# Reading the interface between a minibinder and a bacterial nucleotidyltransferase domain

The starting design is a 74-residue minibinder that lays two helices against a bacterial polymerase beta nucleotidyltransferase domain-containing protein. Every structure and binding outcome here is computed, not measured.

Target sequence: MPEIDAGKADRLTRLAFLCQSYDVQILYAFGSRGREAWEWVQGKRESLSRGPSDLDLGVKPHPEADFPVRRKVELALALEDLFGVSRVDLVFLPEVDPFLAANIIRGERLYAGNGHAADEYDLYILRRAGDCAHLERERLALILESDP

Starting design: GEEERKERDLEMMKKAVRLFNLNKKNFDDFTEFLKRWGPPSGKLAEALIKAIGAAAKNMTEIAKLYEELRKKYQ

Structure prediction before any mutation:
């Protein structure tokens, strides 16, 4: 295989192929290493650091995708191979609470099959979290005010 | 061959433990949210119950996968 690497283009192609193979509609990187992963995908970093920290990744699967646990484990292993890291924590957005979901999409978008659809999904997640947070803050305020 | 397959299964066992622990953390966090803050509004309650159920199901299935692999090499 040639030693020449096209950098960003090659990484984007490899990432897109992996995501398409596993029915991943959107892939996010969040947490302390999210920007590092994004820089790598963009060709702005040669490799991810070899620290002990997990790489936190969030998946929005295609609505019709089937993800038994074996497939989730296989995807996590494939992502570790792609990024050259030993520790990927893989979270599926439909399976978590609205506030964790909002935290994930505030990170970095590494891949989207359709950018417009991904933008709409981000807005949906943010709106859902905002609605929930607003209601909870109002409810807590009423409880604290009524029982000072 | 057999040695490559064994290595892949052992790697899968390590990942299963990590994925199990991630789901356990989520289950504990989501459950504690319900206990600490009381029953939330309908939409938030539905989302939290669904998330708790998904975490519990994942933990059960991961444990089953882990045991199947462990028995293979014990």
């Amino acid at each position: 295989m040639p030693e020449i690497d096209a950098g960003k283009a090659d990484r984007l192609t490899r990432l897109a192929f992996l995501c398409q193979s596993y029915d991943v509609q959107i892939l996010y990187a969040f947490g302390s290493r999210g920007r590092e992963a994004w820089e790598w995908v963009q060709g702005k970093r040669e490799s991810l650091s070899r620290g002990p920290s997990d790489l936190d990744l969030g998946v929005k699967p295609h609505p019709e995708a089937d993800f038994p646990v074996r497939r989730k484990v296989e995807l996590a292993l494939a992502l570790e191979d792609l990024f050259g890291v030993s520790r990927v924590d893989l979270v599926f957005l439909p399976e978590v609470d609205p506030f964790l979901a909002a935290n994930i999409i505030r990170g970095e978008r590494l891949y989207a099959g359709n950018g417009h659809a991904a933008d709409e999904y981000d807005l949906y997640i943010l709106r859902r979290a905002g609605d929930c947070a607003h209601l909870e803050r109002e409810r807590l305020a009423l409880i604290l005010e009524s029982d000072p | 061959g057999e040695e490559e397959r064994k290595e892949r299964d052992l790697e899968m066992m390590k990942k299963a433990v990590r994925l199990f622990n991630l789901n356990k953390k989520n289950f504990d966090d989501f459950t504690e949210f319900l206990k600490r803050w009381g029953p939330p509004s309908g939409k938030l309650a539905e989302a939290l119950i669904k998330a708790i159920g998904a975490a519990a199901k994942n933990m059960t299935e991961i444990a089953k996968l882990y045991e199947e692999l462990r028995k293979k090499y014990q």

The binder's M12 and K15, in its first helix, and E61, I62 and L65, in its second, meet a helical stretch of the target from V69 to E80. Binder residues F30, F33, L44, A47, A51 and A54 cover the target segment from E95 to F99, while binder W37 reaches another helix at target R139. All mutations are in the binder, and each variant is built on and compared with the baseline, the best design so far.

## 1. A16W/P40Y

Would A16W/P40Y give me a better binder than I have now? No, it is predicted to be a worse one. Binder residues A16 and P40, both in the first helix, only graze target V73 and E136, respectively. With two large aromatics in their place, the binder cannot be positioned reliably. Crowding is plausible, but neither mutation can be singled out. The starting design remains the baseline.

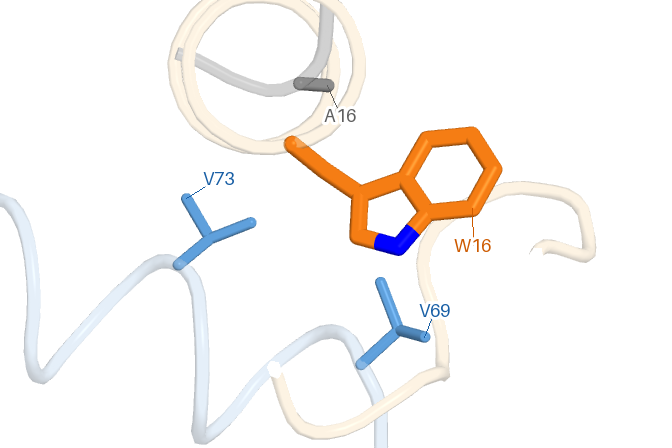
A16W near target V69 and V73, with the variant overlaid on the baseline pose, the old side chain in gray, the new one in orange and target residues in blue. Dashes in these pictures mark polar contacts in a single prediction; the text follows the consensus of the predictions, so the two can differ.

## 2. A54L

Is A54L likely to reinforce the interaction with the target? No, it is expected to undermine it. In the binder's second helix, A54 rests its methyl group against target E95. The leucine variant has no dependable pose, which suggests that this spot lacks room for a longer, branched side chain. Alanine stays.

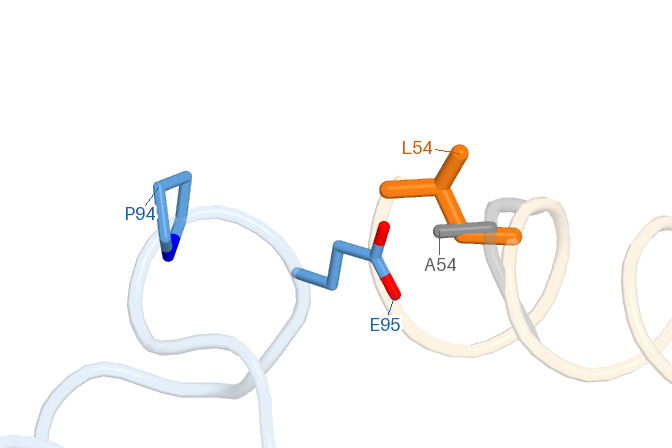
A54L beside target P94 and E95.

## 3. E11K

In what direction, if any, would E11K move binding? Upward, according to the prediction. In the binder's first helix, E11 holds a negative charge close to target E80, whereas lysine lies against target L77. Relief of that repulsion probably helps, as may the nonpolar stem of lysine. Elsewhere, binder A51 gains contact with target D97, while binder F30 and F33 lose target V96 and F99, respectively. E11K enters the baseline.

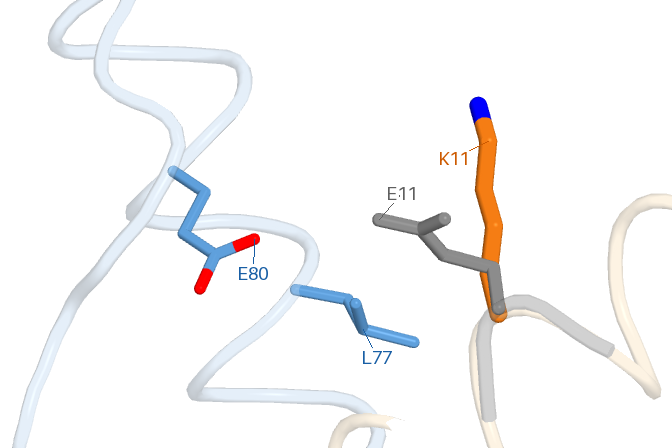
E11K with target L77 and E80.

## 4. N26S

How does the N26S variant bind compared with the baseline? Its predicted binding is about the same. N26, in the binder's first helix, only brushes target L100, and the shorter serine makes no lasting contact. There seems to be little to lose in this exchange of polar side chains, and it is not kept.

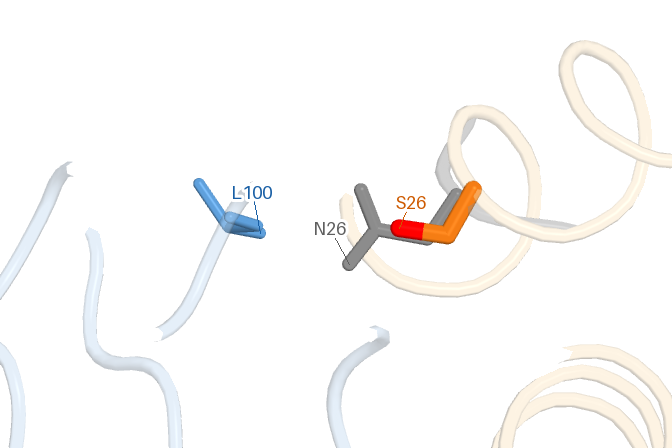
N26S near target L100.

## 5. K15M

Would ordering K15M get me a better binder? Yes, a far better one is predicted. In the binder's first helix, K15 lies across target V73, A76 and L77, forms a salt bridge with target E80 and donates a hydrogen bond to the backbone of target V88. Methionine gives up both polar bonds but keeps the nonpolar contacts and also rests against E80.

The likely lesson is that this largely hydrophobic patch suits an uncharged side chain. Stripping water from a charge can cost more than a salt bridge repays. K15M is carried forward.

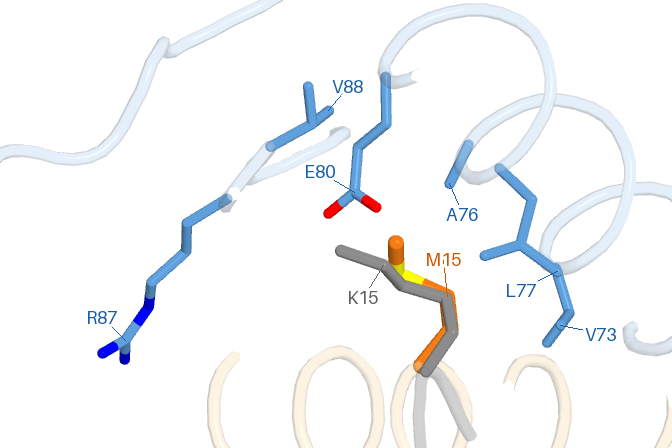
K15M among target V73, A76, L77, E80, R87 and V88.

## 6. K11M/E68R

Is the interaction likely to be reinforced by K11M/E68R? No, it is predicted to be severely undermined. Methionine at binder position 11 touches target L77 as lysine does, but carries no charge. In the binder's second helix, E68 forms a salt bridge with target R70, whereas arginine finds no steady partner. Turning an attractive charge pair into like charges is a reasonable suspect, though the mutations are not tested separately. Both are dropped.

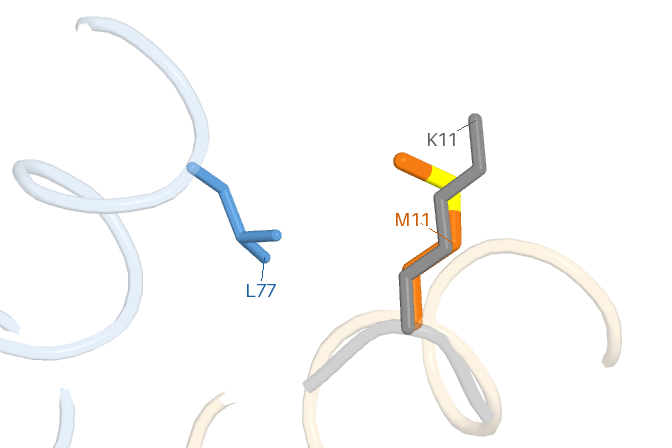
K11M beside target L77.

## 7. L22F

Which way, if any, would L22F shift binding? Downward, in the computed comparison. L22, in the binder's first helix, sits against D89 and V91 on a target strand. Phenylalanine keeps V91 but loses D89, perhaps because a flat, rigid ring follows this surface less well. A new contact between binder K43 and target L135 apparently does not compensate, and leucine stays.

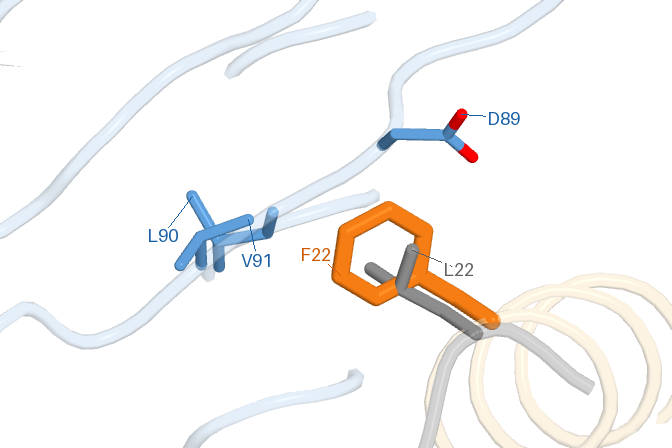
L22F with target D89, L90 and V91.

## 8. L65R

How does the L65R variant bind relative to the baseline? It is predicted to bind far more weakly. L65, in the binder's second helix, nestles against target V69, R70 and V73. The variant yields no trustworthy pose, but arginine would presumably bring charge onto the nonpolar valines and close to the already positive R70. The baseline is unchanged.

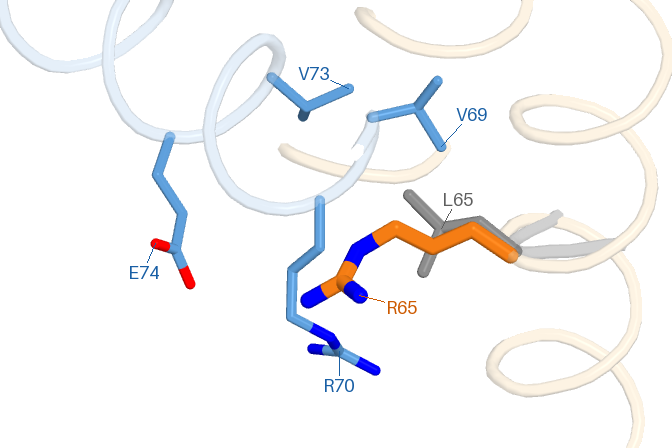
L65R overlaid on the baseline pose, with target V69, R70, V73 and E74.

## 9. R5E

Would R5E give me a better binder? No, the prediction is for a roughly equivalent one. Neither arginine nor glutamate at this early position in the binder's first helix keeps contact with the target, which probably explains why even a charge reversal matters so little. R5 is retained.

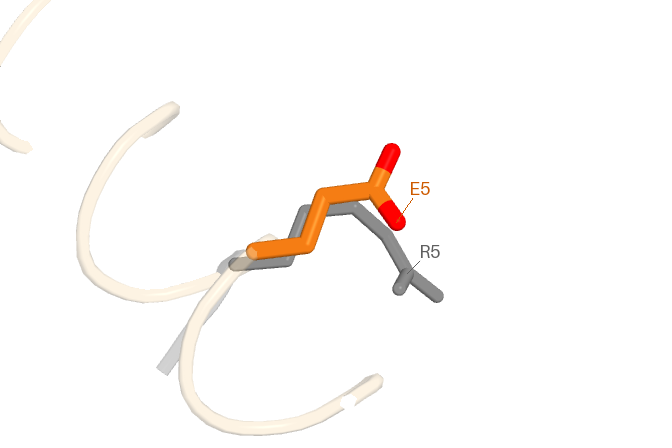
R5E, with no target residue near enough to draw.

## 10. L65I

Is L65I likely to strengthen the interaction? No, it is expected to weaken it greatly. Isoleucine at binder position 65 still meets target V69 and R70 but loses leucine's contact with target V73. The two side chains are equal in size, yet isoleucine branches nearer the backbone, so shape and reach appear to matter here as well as hydrophobicity. Leucine stays.

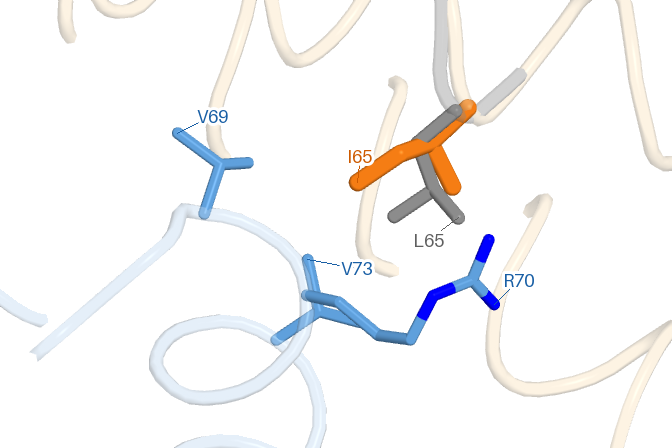
L65I with target V69, R70 and V73.

## 11. M15L/A51H

In what direction, if any, would M15L/A51H move binding? Sharply downward, as modelled. Leucine at binder position 15 keeps target A76, L77 and E80 but loses V73. In the binder's second helix, A51 touches target V96, while histidine presses against target E95, V96 and D97 and hydrogen bonds to the backbone of the first two.

Meanwhile, binder M12, L19 and L44 lose target L77, V73 and F99, respectively. The local gains may come at the cost of fit across the interface, though each mutation's share is unknown. Neither is kept.

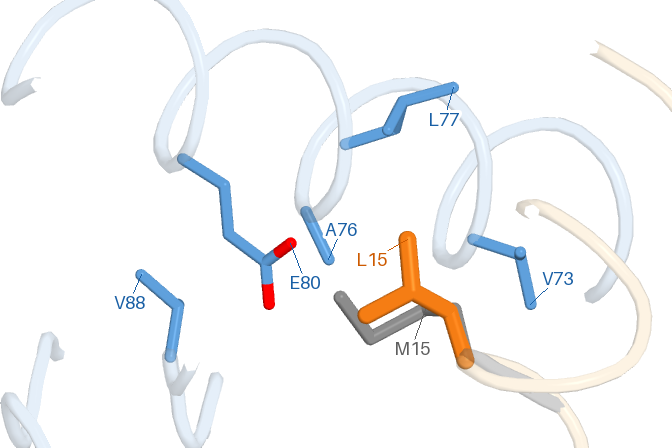
M15L among target V73, A76, L77, E80 and V88.

## 12. K43F

How does the K43F variant compare with the baseline? It is expected to bind about equally well. K43, in the binder's second helix, skims target C132, and phenylalanine only skims target L135 instead. A hydrophobic ring seems to add little unless it settles firmly on a surface. Lysine remains.

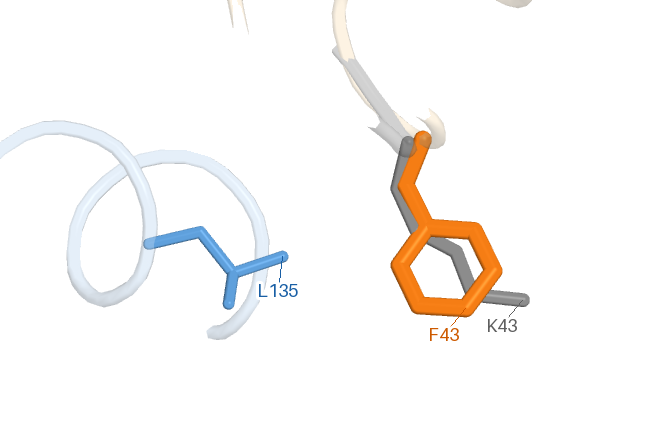
K43F near target L135.

## 13. E61L

Would ordering E61L improve on the binder I have? No, the variant is predicted to be worse. Both glutamate and leucine at this position in the binder's second helix lie against target V69. Leucine might look the more natural partner for valine, and the contacts do not explain the loss. E61 is kept.

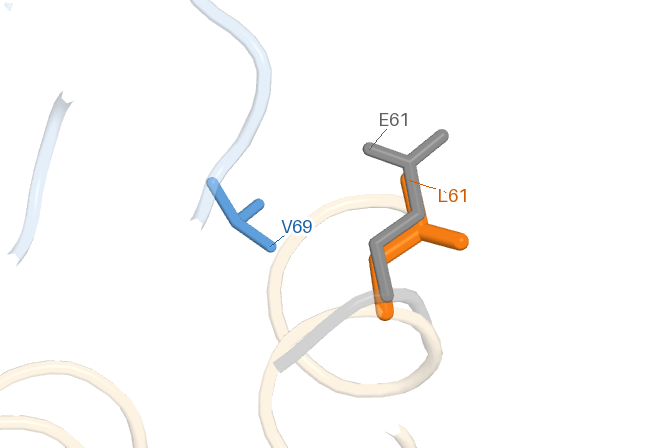
E61L beside target V69.

## 14. I62W

Is the interaction likely to be reinforced by I62W? No, the prediction has it undermined. In the binder's second helix, tryptophan contacts target V69 just as isoleucine does, and elsewhere binder F33 regains target F99. The contacts give no clear cause, although the large ring finds no additional partner and may be awkward to accommodate. The baseline stands.

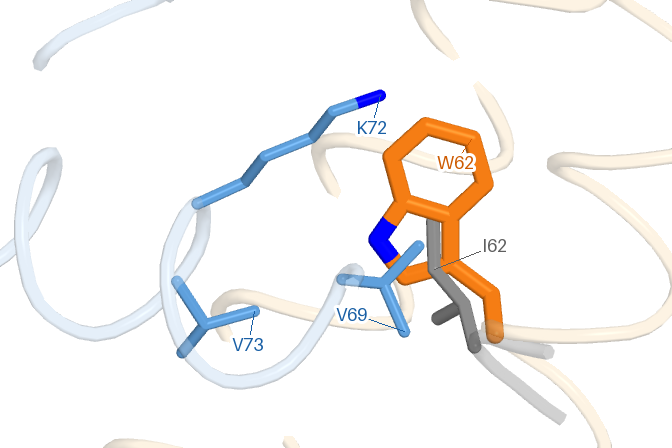
I62W with target V69, K72 and V73.

## 15. K11Y/M12W

Which way, if any, would K11Y/M12W move binding? Steeply downward, by prediction. Binder K11 leans on target L77, and binder M12 fits against target V73, E74 and L77. With aromatics at both positions, no reliable binding arrangement emerges. Adjacent rigid rings may be too bulky to replace these flexible chains, but neither can be blamed alone. Both are set aside.

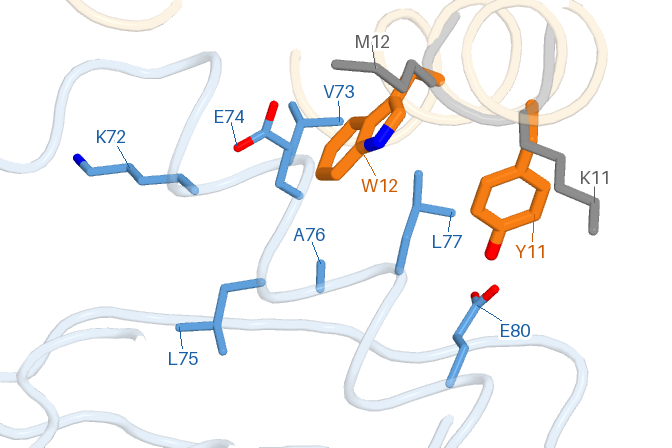
K11Y/M12W overlaid on the baseline pose, with target K72, V73, E74, L75, A76, L77 and E80.

## 16. R18Q/F33W

How does the R18Q/F33W variant bind compared with the baseline? Its modelled binding is much the same. In the binder's first helix, R18 lies against the like-charged target R87, while glutamine only grazes target R87 and V88. Binder F33 lightly touches target E136 and R139, and tryptophan brushes only E136. Reduced repulsion could be offsetting lost packing, or both changes may simply be minor. Neither is adopted.

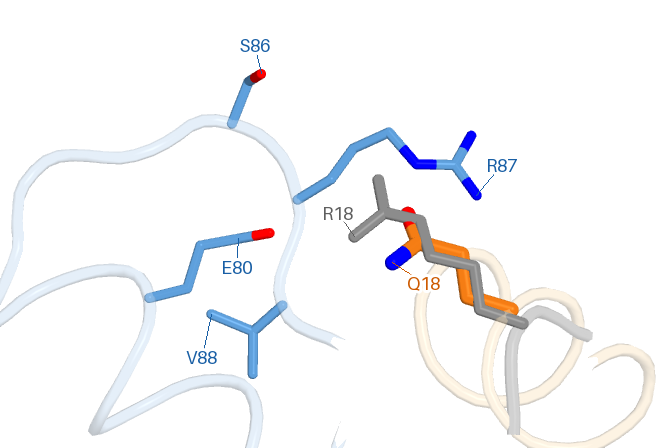
R18Q with target E80, S86, R87 and V88.

## 17. F33M/I62L

Would F33M/I62L give me a better binder? Yes, a better one is predicted. Where binder F33 has only glancing contact with target E136 and R139, methionine settles against target D97. Leucine at binder position 62 preserves the contact with target V69, and binder F30 gains target V96 and L100. Flexible methionine may let the nearby F30 ring seat more fully, but the credit belongs to the pair. Both join the baseline.

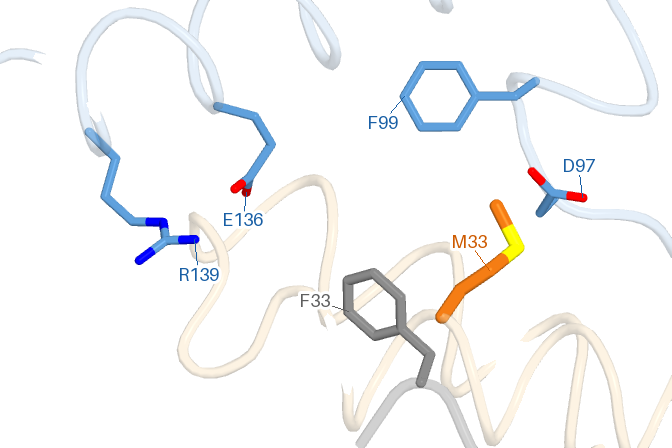
F33M with target D97, F99, E136 and R139.

## 18. L19M/P40K

Is L19M/P40K likely to reinforce the interaction? Yes, it is predicted to do so. In the binder's first helix, methionine at position 19 keeps leucine's contact with target V73 and extends to target K72. Binder P40 scarcely reaches target R139, whereas lysine lies along target L135 and forms a salt bridge with target E138, using both its nonpolar stem and its charged tip.

Binder W37 also gains packing against target L135 and L142 and a hydrogen bond to E138, while binder L22 loses target V91. Fuller coverage of both target helices plausibly explains the gain, and the mutations are carried forward together.

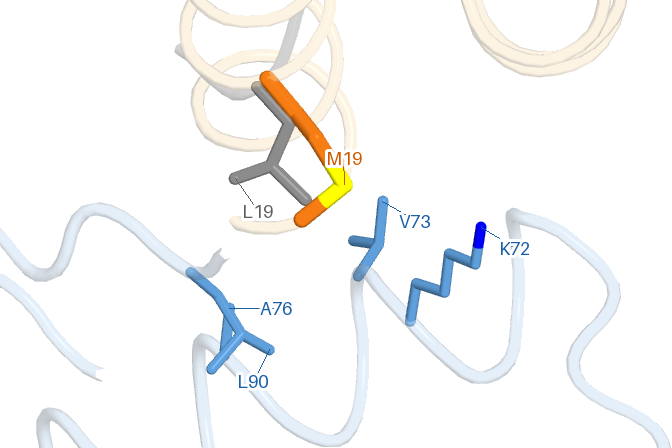
L19M with target K72, V73, A76 and L90.

## 19. L62K

In what direction, if any, would L62K move binding? Far downward, in the prediction. Binder L62 rests on target V69, but lysine holds no steady contact and the binder shifts position. Binder M12 loses target L77, and binder W37 loses both its packing with target L135 and its hydrogen bond to target E138. A charge at this nonpolar spot seems to unsettle even distant contacts. Leucine stays.

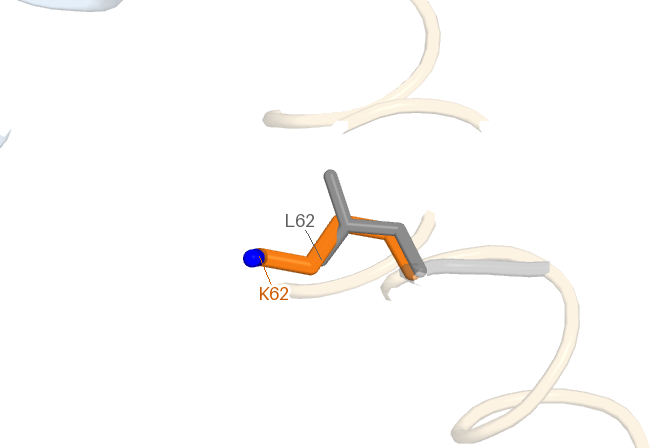
L62K with the baseline binder overlaid on the variant's pose and no target residue near enough to draw.

## The resulting design and what the target favors

The best design of the series carries E11K/K15M/L19M/F33M/P40K/I62L. It is predicted to bind far better than the starting design, and its interface is modelled with confidence.

Final design: GEEERKERDLKMMKMAVRMFNLNKKNFDDFTEMLKRWGPKSGKLAEALIKAIGAAAKNMTELAKLYEELRKKYQ

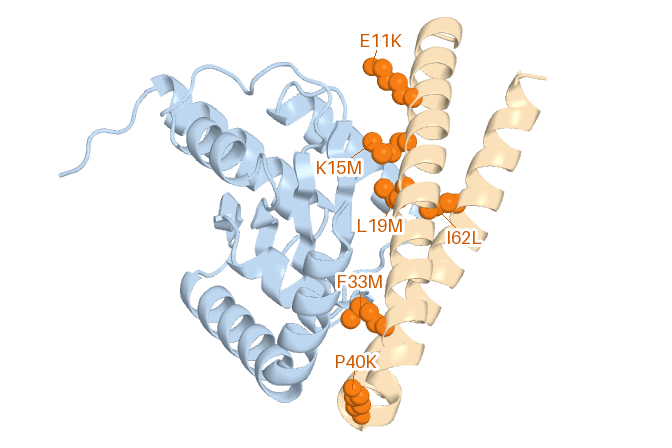
The whole final complex, with the target in pale blue, the binder in pale orange and side chains that differ from the start as orange spheres.

The predictions chiefly favor well-fitted nonpolar side chains along the target helix bearing V69, V73, A76 and L77. The binder supplies methionines at 12, 15 and 19 and leucines at 62 and 65, with the clearest evidence for M15 and L65. Around that patch they favor complementary charges: lysine over glutamate at binder position 11, and probably glutamate at 68, opposite target R70. In the final model, binder R8 and R18 also form salt bridges with target E74 and E80, respectively, and binder N58 hydrogen bonds to target K72 and E95.

Against the target segment from E95 to L100, the favored design keeps alanines at binder positions 47, 51 and 54, with larger hydrophobic residues at 30, 33 and 44. Binder W37 and K40 combine packing with polar bonds around target L135 and E138, though the benefits of M19, M33, K40 and L62 are seen only in paired mutations.

The predictions argue against positive charge at binder positions 62 and 65, isoleucine at 65, leucine at 61, and extra bulk at 22, 54 or 62. Paired mutations also cast doubt on rings at 11, 12, 16 and 51. The exchanges at loosely engaged positions 5, 26 and 43 make little predicted difference, so the priority is to match shape on the nonpolar patch and place charges at its rim.